# Fitting an antibody to a surface of mixed charge

A surface that mixes lysines and glutamates with hydrophobic side chains poses an awkward problem: a binder has to cover the greasy parts without stranding charges away from water. Here that surface spans the strands, loops and helical residues of a GSKIP domain-containing protein from Bacteroides, and the binder is an antibody Fv.

Target: MKEMQALNNLLTKTFLDISNEIRNIGYNVEYTNNSQKEYDSYCITRENEIYYILKMGITSPGTIKVQLEGNELILQKNTIKIVKNDTPQNIIEEIRKGFEPIISKIESMHTEAENIQ

Starting design: VH: DVQLQESGPSLVKPSQTLSLTCSVTGDSWTFDPWSWIRKFPGNRLEYMGYVAYEDQTYYNPSLKSRISITRDTSKNQYYLDLNSVTTEDTATYYCANIDDDYWGQGTLVTVSA VL: DIVLTQSPATLSVTPGNSVSLSCRASQSVYKFLHWYQQKSHESPRLLIKYASTLVSGIPSRFSGSGSGTDFTLSINSVETEDFGMYFCQQDHYLPLTFGGGTKLEIK

Co-folded model of the target and the binder:
Amino acid sequence: MKEMQALNNLLTKTFLDISNEIRNIGYNVEYTNNSQKEYDSYCITRENEIYYILKMGITSPGTIKVQLEGNELILQKNTIKIVKNDTPQNIIEEIRKGFEPIISKIESMHTEAENIQ
Amino acid sequence: DVQLQESGPSLVKPSQTLSLTCSVTGDSWTFDPWSWIRKFPGNRLEYMGYVAYEDQTYYNPSLKSRISITRDTSKNQYYLDLNSVTTEDTATYYCANIDDDYWGQGTLVTVSA
Amino acid sequence: DIVLTQSPATLSVTPGNSVSLSCRASQSVYKFLHWYQQKSHESPRLLIKYASTLVSGIPSRFSGSGSGTDFTLSINSVETEDFGMYFCQQDHYLPLTFGGGTKLEIK
Repeated sequence: MKEMQALNNLLTKTFLDISNEIRNIGYNVEYTNNSQKEYDSYCITRENEIYYILKMGITSPGTIKVQLEGNELILQKNTIKIVKNDTPQNIIEEIRKGFEPIISKIESMHTEAENIQ
Repeated sequence: DVQLQESGPSLVKPSQTLSLTCSVTGDSWTFDPWSWIRKFPGNRLEYMGYVAYEDQTYYNPSLKSRISITRDTSKNQYYLDLNSVTTEDTATYYCANIDDDYWGQGTLVTVSA
Repeated sequence: DIVLTQSPATLSVTPGNSVSLSCRASQSVYKFLHWYQQKSHESPRLLIKYASTLVSGIPSRFSGSGSGTDFTLSINSVETEDFGMYFCQQDHYLPLTFGGGTKLEIK
């Protein structure tokens, strides 16, 4: 219980930095507070259109799941395993690594959209 | 620890509906997509589709709306219905959580008169 | 649909030797290319994700490389338990697609 709260705090703080990478690609990132679910949700928008929904949460001790959605489809998901009693620094690094496929998916789809135009 | 098990008939007649069940045990996230994949004779793999949270679904267009994937979360079961089958639907059918690399053992379904 | 073309279709090797398996995509899938092993009467098993990331618990003799359209799975010093089918799979575009497979067999 206390371990999961500490992990959730690290996830939230690390995602603030990660969300800046999404903004640097060209999107807005807006938190959607839905405390009735065991996950956090973010709308990823551009020019007032929702392009993606990003969901993240701790699903069991030491397990974080991240899921990117668009057009009501799951575009990418990843599972992050955290070693018990790992340092905050190592946990932050594992979270950042876990988001790399998500950021790469957004980048590649953004590139494809610009090439079409 | 997650385990998947396919169940259903091993023989189906042409024009009938192929119906399979995937039973999942162990911890799972209700938002995970649960997929069906089939392997034809000759080792060709085809992704069929998934069902996920709030019955969000994706179906491979190659199946031309013959496919339905549904779930019963109270039983932790996932279902494949494939309508109007032909001998070309003979394959080994797998249920899977692809992203976490959980696969059922596979069940061979033969479509024959 | 993205076509993944694997070559060779069959690869015969003496244990202890090294091999490389090729997967070519019909258009760029960036790094969203994964490698599976499937032995007879078994389910697929993920070896490499995102072109080059070794999955936890997979022996280090397996490695992957490539991006875009050309990808390689390498097995350094093949062991007898490595014989079976190898598939590449992409998940950048829906539907997910698999390669036709490479059969690795004893020489």

All structures and binding effects here are computed predictions, not measurements. Antibody residues are marked VH or VL and numbered sequentially along each chain; unmarked residues belong to the target.

## Round 1: CDR-H2, L1 and L3

Does binding rise with aspartate in place of VH Tyr50, leucine in place of VL Phe32 and serine in place of VL Asp91? The tyrosine touches target Ile74 and hydrogen-bonds to its backbone, the phenylalanine lies against Gln76, Ser104 and Lys105, and the original aspartate's backbone bonds to Lys105.

Prediction: No, it falls sharply.

The variant finds no reliable placement on the target, and the three replacements cannot be judged separately.

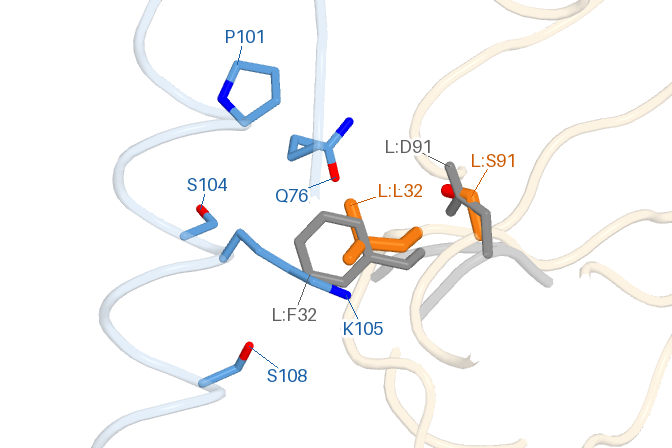
Leucine in place of VL Phe32 and serine in place of VL Asp91 near target Gln76 and Lys105, with old side chains gray, new ones orange and target residues blue. In every panel, a dashed line is a polar contact in that particular model; the text goes by what most predictions agree on, which may be fewer bonds.

## Round 2: CDR-H1 and H2

Is binding lower or higher with proline in place of VH Thr30 and glutamate in place of VH Tyr53? The threonine has no lasting contact; the tyrosine hydrogen-bonds to target Lys37.

Prediction: Higher. Both replacements carry forward.

The glutamate forms a salt bridge with Lys55 and a hydrogen bond with Tyr39, while the proline grazes Glu38. The new charge pair may outweigh repulsion from nearby Glu69, and proline may stiffen its loop, but neither effect is isolated.

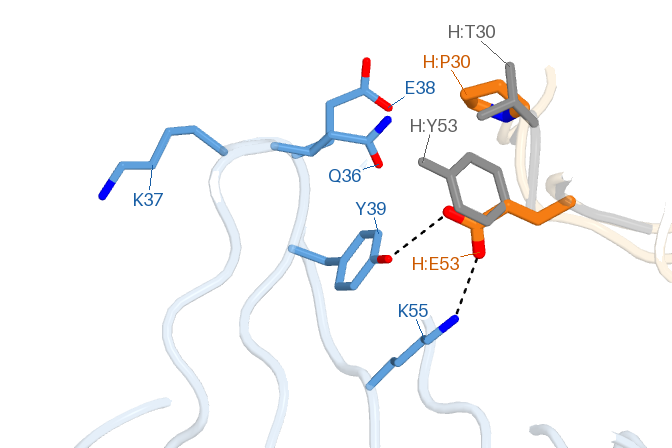
Glutamate in place of VH Tyr53 and proline in place of VH Thr30, near target Lys37, Glu38, Tyr39 and Lys55.

## Round 3: CDR-H1

VH Asp32 forms salt bridges with target Lys65 and Lys77. Which binds more strongly, the best design so far or a variant with tyrosine in its place?

Prediction: The best design so far, by a wide margin.

Tyrosine rests against both lysines but cannot balance their charge. That probably explains the loss, even though VH Asp99 now pairs with Lys77.

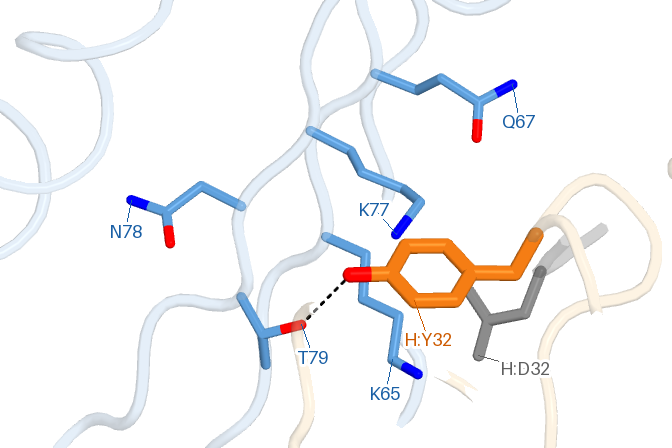
Tyrosine in place of VH Asp32, near target Lys65 and Lys77.

## Round 4: CDR-L1

Does isoleucine in place of VL Phe32 improve binding? The ring covers target Gln76, Pro101, Ser104 and Lys105.

Prediction: No, binding drops steeply.

Isoleucine reaches only Gln76 and Pro101, and neighboring hydrogen bonds to Lys105 and Glu112 disappear. A broad ring seems to span strand and helix better than a smaller, branched side chain.

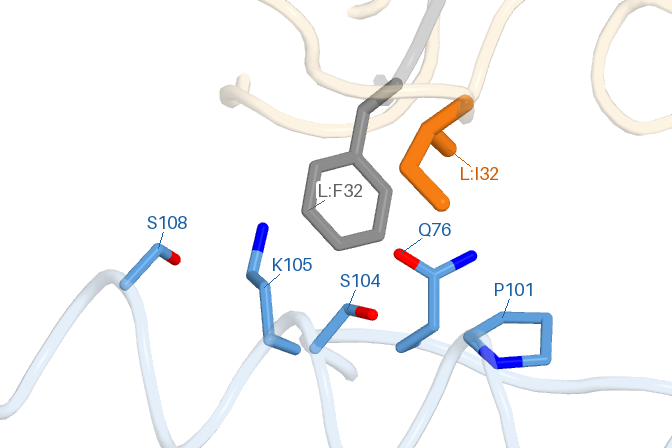
Isoleucine in place of VL Phe32, near target Gln76, Pro101 and Lys105.

## Round 5: CDR-H1 and L1

Is binding lower or higher with valine in place of VH Pro33 and phenylalanine in place of VL Tyr30? The proline touches target Ile74 and Lys77; the tyrosine touches Ser108 and hydrogen-bonds to Glu112.

Prediction: Lower.

Both positions keep their packing, but phenylalanine lacks the hydroxyl that bonds to Glu112, and VH Asp32 loses its salt bridge to Lys77. Either replacement could be responsible.

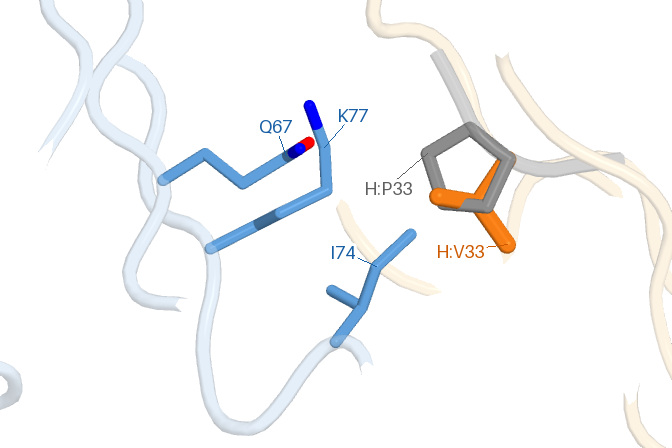
Valine in place of VH Pro33, near target Ile74 and Lys77.

## Round 6: CDR-H1

How does valine in place of VH Pro33 alone, at the same contact with target Ile74 and Lys77, rank against the best design so far?

Prediction: The variant binds more weakly.

Valine keeps both contacts, and the VH Phe31 backbone gains a bond to Lys77. However, VH Asp32 loses its Lys77 salt bridge and VH Trp29 leaves Gly57. With these neighbors, proline may help shape the loop.

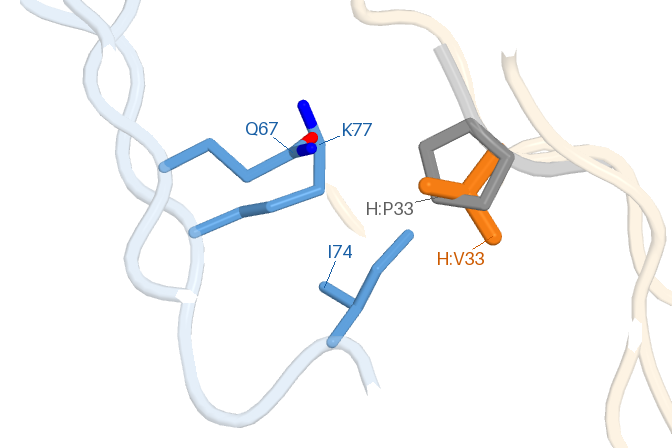
Valine in place of VH Pro33, beside target Gln67, Ile74 and Lys77.

## Round 7: CDR-H1

Does binding rise with phenylalanine in place of VH Trp29, which lies across target Tyr39, Gly57, Thr59 and Lys65?

Prediction: Yes, it rises, and the replacement is kept.

Phenylalanine holds the same partners, while VH Pro30 now reaches Tyr39 and VH Phe31 reaches Met56. The smaller ring may let the loop settle closer.

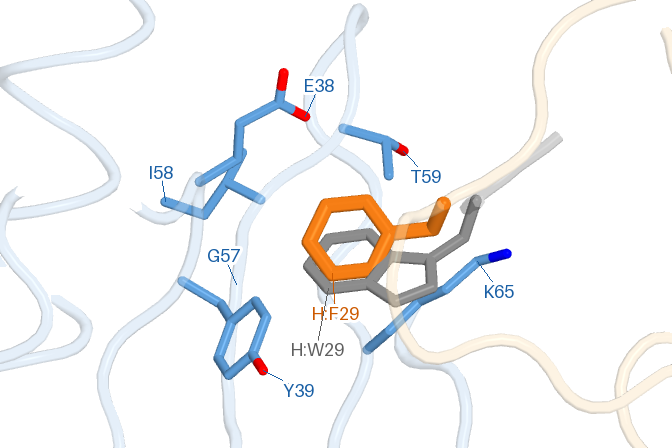
Phenylalanine in place of VH Trp29, near target Tyr39, Gly57, Thr59 and Lys65.

## Round 8: CDR-H1 and H2

Is binding lower or higher with isoleucine in place of VH Phe29 and proline in place of VH Glu53? The ring covers the patch just described; the glutamate engages target Lys37, Lys55 and Tyr39.

Prediction: Lower.

Isoleucine retains only Lys65, and proline makes no consistent contact. Lost packing and lost charge pairing are both plausible causes.

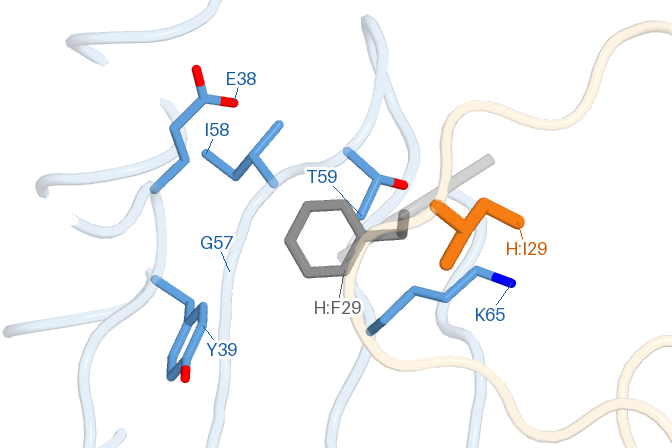
Isoleucine in place of VH Phe29, near target Tyr39, Thr59 and Lys65.

## Round 9: CDR-H2

VH Gln56 hydrogen-bonds to the backbone of target Glu72. With arginine in its place, which is stronger, the variant or the best design so far?

Prediction: The best design so far.

Arginine trades that bond for a salt bridge with Glu69 but also sits near the positive Lys55. Repulsion and the lost bond may cost more than the new pair provides.

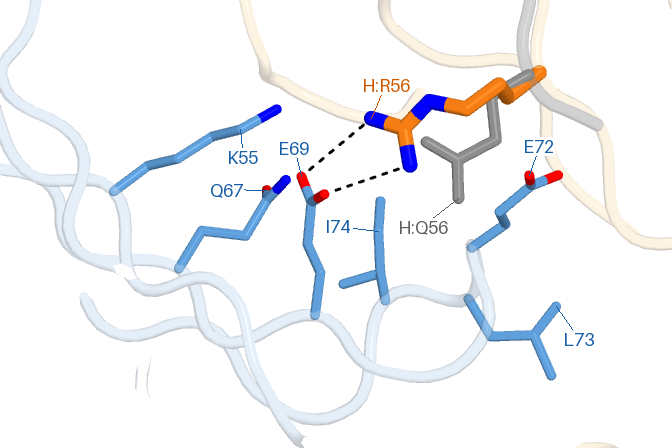
Arginine in place of VH Gln56, near target Lys55, Glu69 and Glu72.

## Round 10: CDR-H1 and L3

Does binding rise with isoleucine in place of VH Pro33, glycine in place of VL Tyr93 and methionine in place of VL Leu94? The proline touches target Ile74 and Lys77, the tyrosine bonds to Glu112, and the leucine meets Leu73.

Prediction: No, it falls.

Isoleucine and methionine preserve the packing. Glycine loses Glu112, and VL His92 bonds to Lys105 through its backbone instead of its side chain. No single cause stands out.

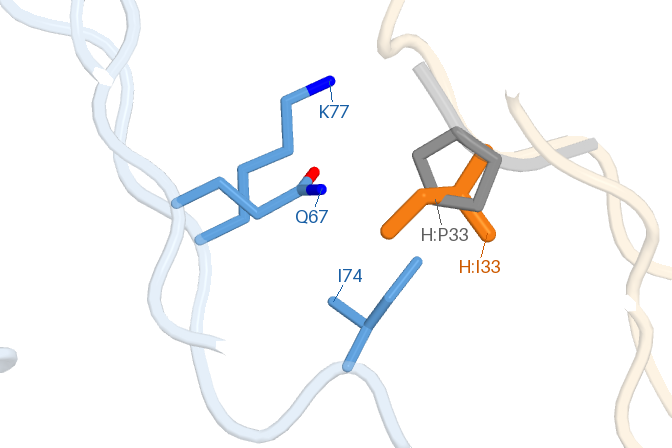
Isoleucine in place of VH Pro33, near target Ile74 and Lys77.

## Round 11: CDR-H1, H2 and L3

Is binding lower or higher with tyrosine in place of VH Phe31, methionine in place of VH Glu53 and serine in place of VL Leu94? The phenylalanine nestles among target Tyr39, Lys55, Met56, Lys65 and Gln67, the glutamate pairs with Lys37 and Lys55, and the leucine touches Leu73.

Prediction: Much lower.

Tyrosine keeps only Tyr39, while methionine and serine merely brush the target. The losses of packing and salt bridges probably add up.

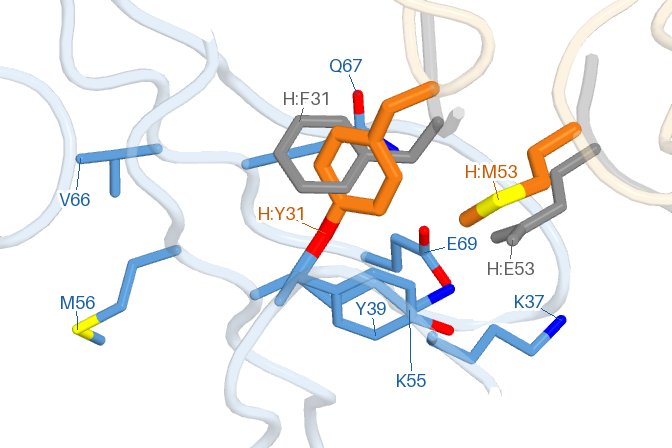
Tyrosine in place of VH Phe31 and methionine in place of VH Glu53, near target Lys37, Tyr39 and Lys55.

## Round 12: CDR-H2, H3 and L3

How does a variant with valine in place of VH Gln56, histidine in place of VH Asp100 and glutamate in place of VL His92 rank? The originals make polar contacts with the target's Glu72 backbone, with Lys65 and Thr79, and with Lys105 and Glu112, respectively.

Prediction: Far below the best design so far.

No dependable bound arrangement emerges. Removing an acid from beside Lys65 or adding one near Glu112 could be costly, but that is conjecture.

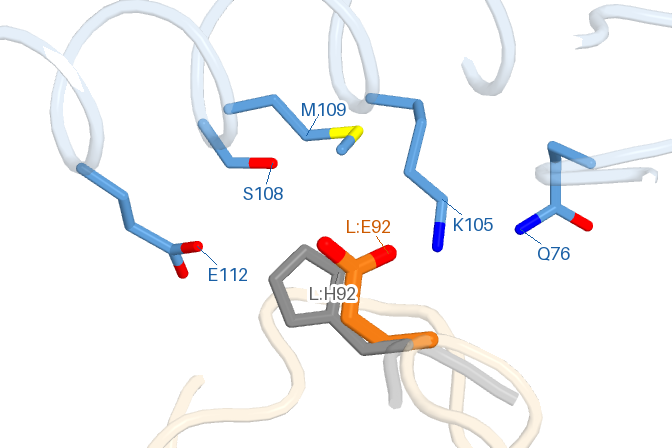
Glutamate in place of VL His92, overlaid on the earlier design's pose near target Lys105 and Glu112.

## Round 13: CDR-L2 and L3

Does binding improve with leucine in place of VL Tyr50 and isoleucine in place of VL His92? The tyrosine bonds to target Gln76 and the Lys77 backbone while touching Asn78 and Pro101; the histidine bonds to Lys105 and Glu112.

Prediction: No, it falls sharply.

The modelled complex is too uncertain to read. Neither new side chain can hydrogen-bond, which is a likely handicap here.

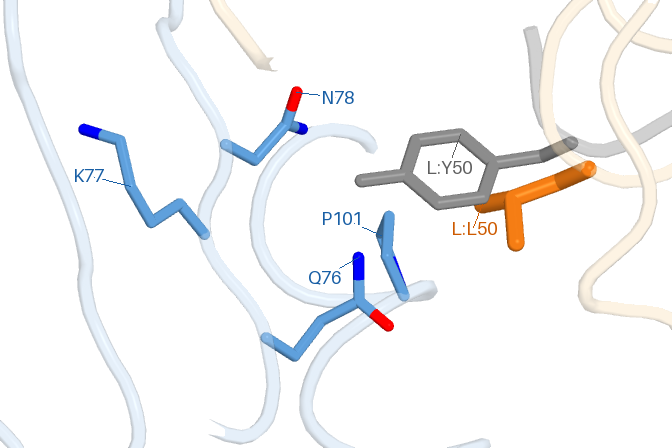
Leucine in place of VL Tyr50, near target Gln76, Lys77, Asn78 and Pro101.

## Round 14: CDR-L3

Is binding lower or higher with glutamine in place of VL Asp91, whose backbone bonds to target Lys105?

Prediction: Much lower.

That bond survives, though VH Phe29 and VH Pro30 lose some packing around Tyr39. The local contacts do not explain so large a drop.

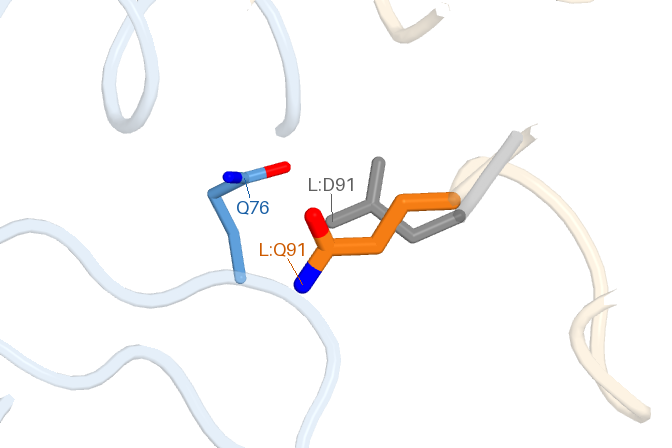
Glutamine in place of VL Asp91, near target Gln76.

## Round 15: CDR-H1 and H3

Which is stronger, the best design so far or one with leucine in place of VH Phe31, valine in place of VH Pro33 and leucine in place of VH Ile98? The phenylalanine fills the patch around target Tyr39 and Lys55, the proline touches Ile74 and Lys77, and the isoleucine has no stable contact.

Prediction: The variant appears stronger, and all three replacements are kept.

VH Leu31 touches Tyr39, Lys55 and Gln67, and its backbone bonds to Lys77. Valine keeps proline's partners, though VH Asp32 again loses its Lys77 salt bridge. VH Leu98 stays off the target, but adjacent VH Asp99 gains contacts with Asn78 and Thr79. Since valine alone loses in round 6, its companions may offset or accommodate it.

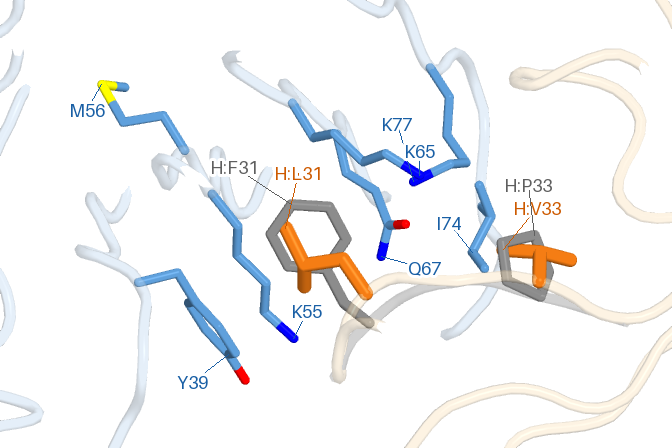
Leucine in place of VH Phe31 and valine in place of VH Pro33, near target Tyr39, Lys55, Ile74 and Lys77.

## Round 16: CDR-L3

Does binding rise with asparagine in place of VL Tyr93, which hydrogen-bonds to target Glu112?

Prediction: No, it stays about level, and tyrosine remains.

Asparagine loses that bond, and VL His92 loses one to Lys105. Both bonds seem to add little here, perhaps because water can substitute.

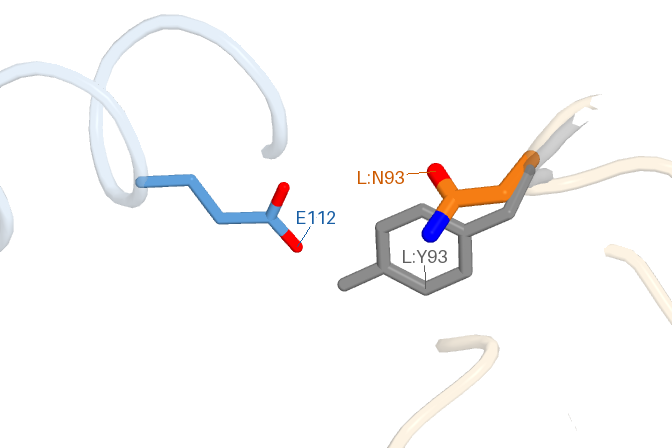
Asparagine in place of VL Tyr93, near target Glu112.

## What this target wants

The overall best design comes from round 15 and is predicted to bind far better than the start, with a confidently modelled interface. Its replacements are VH Phe29, VH Pro30, VH Leu31, VH Val33, VH Glu53 and VH Leu98.

Final design: VH: DVQLQESGPSLVKPSQTLSLTCSVTGDSFPLDVWSWIRKFPGNRLEYMGYVAEEDQTYYNPSLKSRISITRDTSKNQYYLDLNSVTTEDTATYYCANLDDDYWGQGTLVTVSA VL: DIVLTQSPATLSVTPGNSVSLSCRASQSVYKFLHWYQQKSHESPRLLIKYASTLVSGIPSRFSGSGSGTDFTLSINSVETEDFGMYFCQQDHYLPLTFGGGTKLEIK

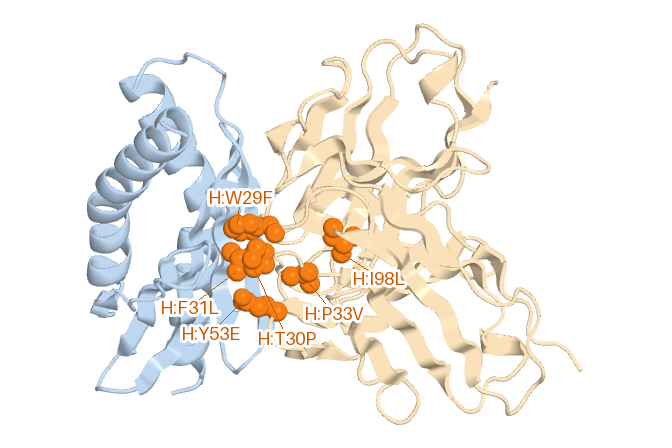
The final complex, with the target pale blue, the binder pale orange and side chains that differ from the start as orange spheres.

The predictions favor acids facing the target's lysines: VH Asp32 and VH Asp100 at Lys65, VH Glu53 at Lys37 and Lys55, and VH Glu54 at Lys37. Of these, only VH Asp32 is tested alone. Beside them, they favor well-fitted hydrophobic groups: phenylalanine over tryptophan at VH 29, and VH Leu31 and VH Val33 in combination with VH Leu98.

Where the target's strand meets its helix, the favored design keeps the ring of VL Phe32, the hydrogen-bonding VL Tyr50 and VL His92, and VL Asp91, which bonds to Gln76 in the final model. VL Tyr93 looks more negotiable.

The predictions argue against neutralizing VH Asp32 or VL Asp91, trading the VL Phe32 ring for a branched side chain, and placing a positive charge at VH 56, beside target Lys55.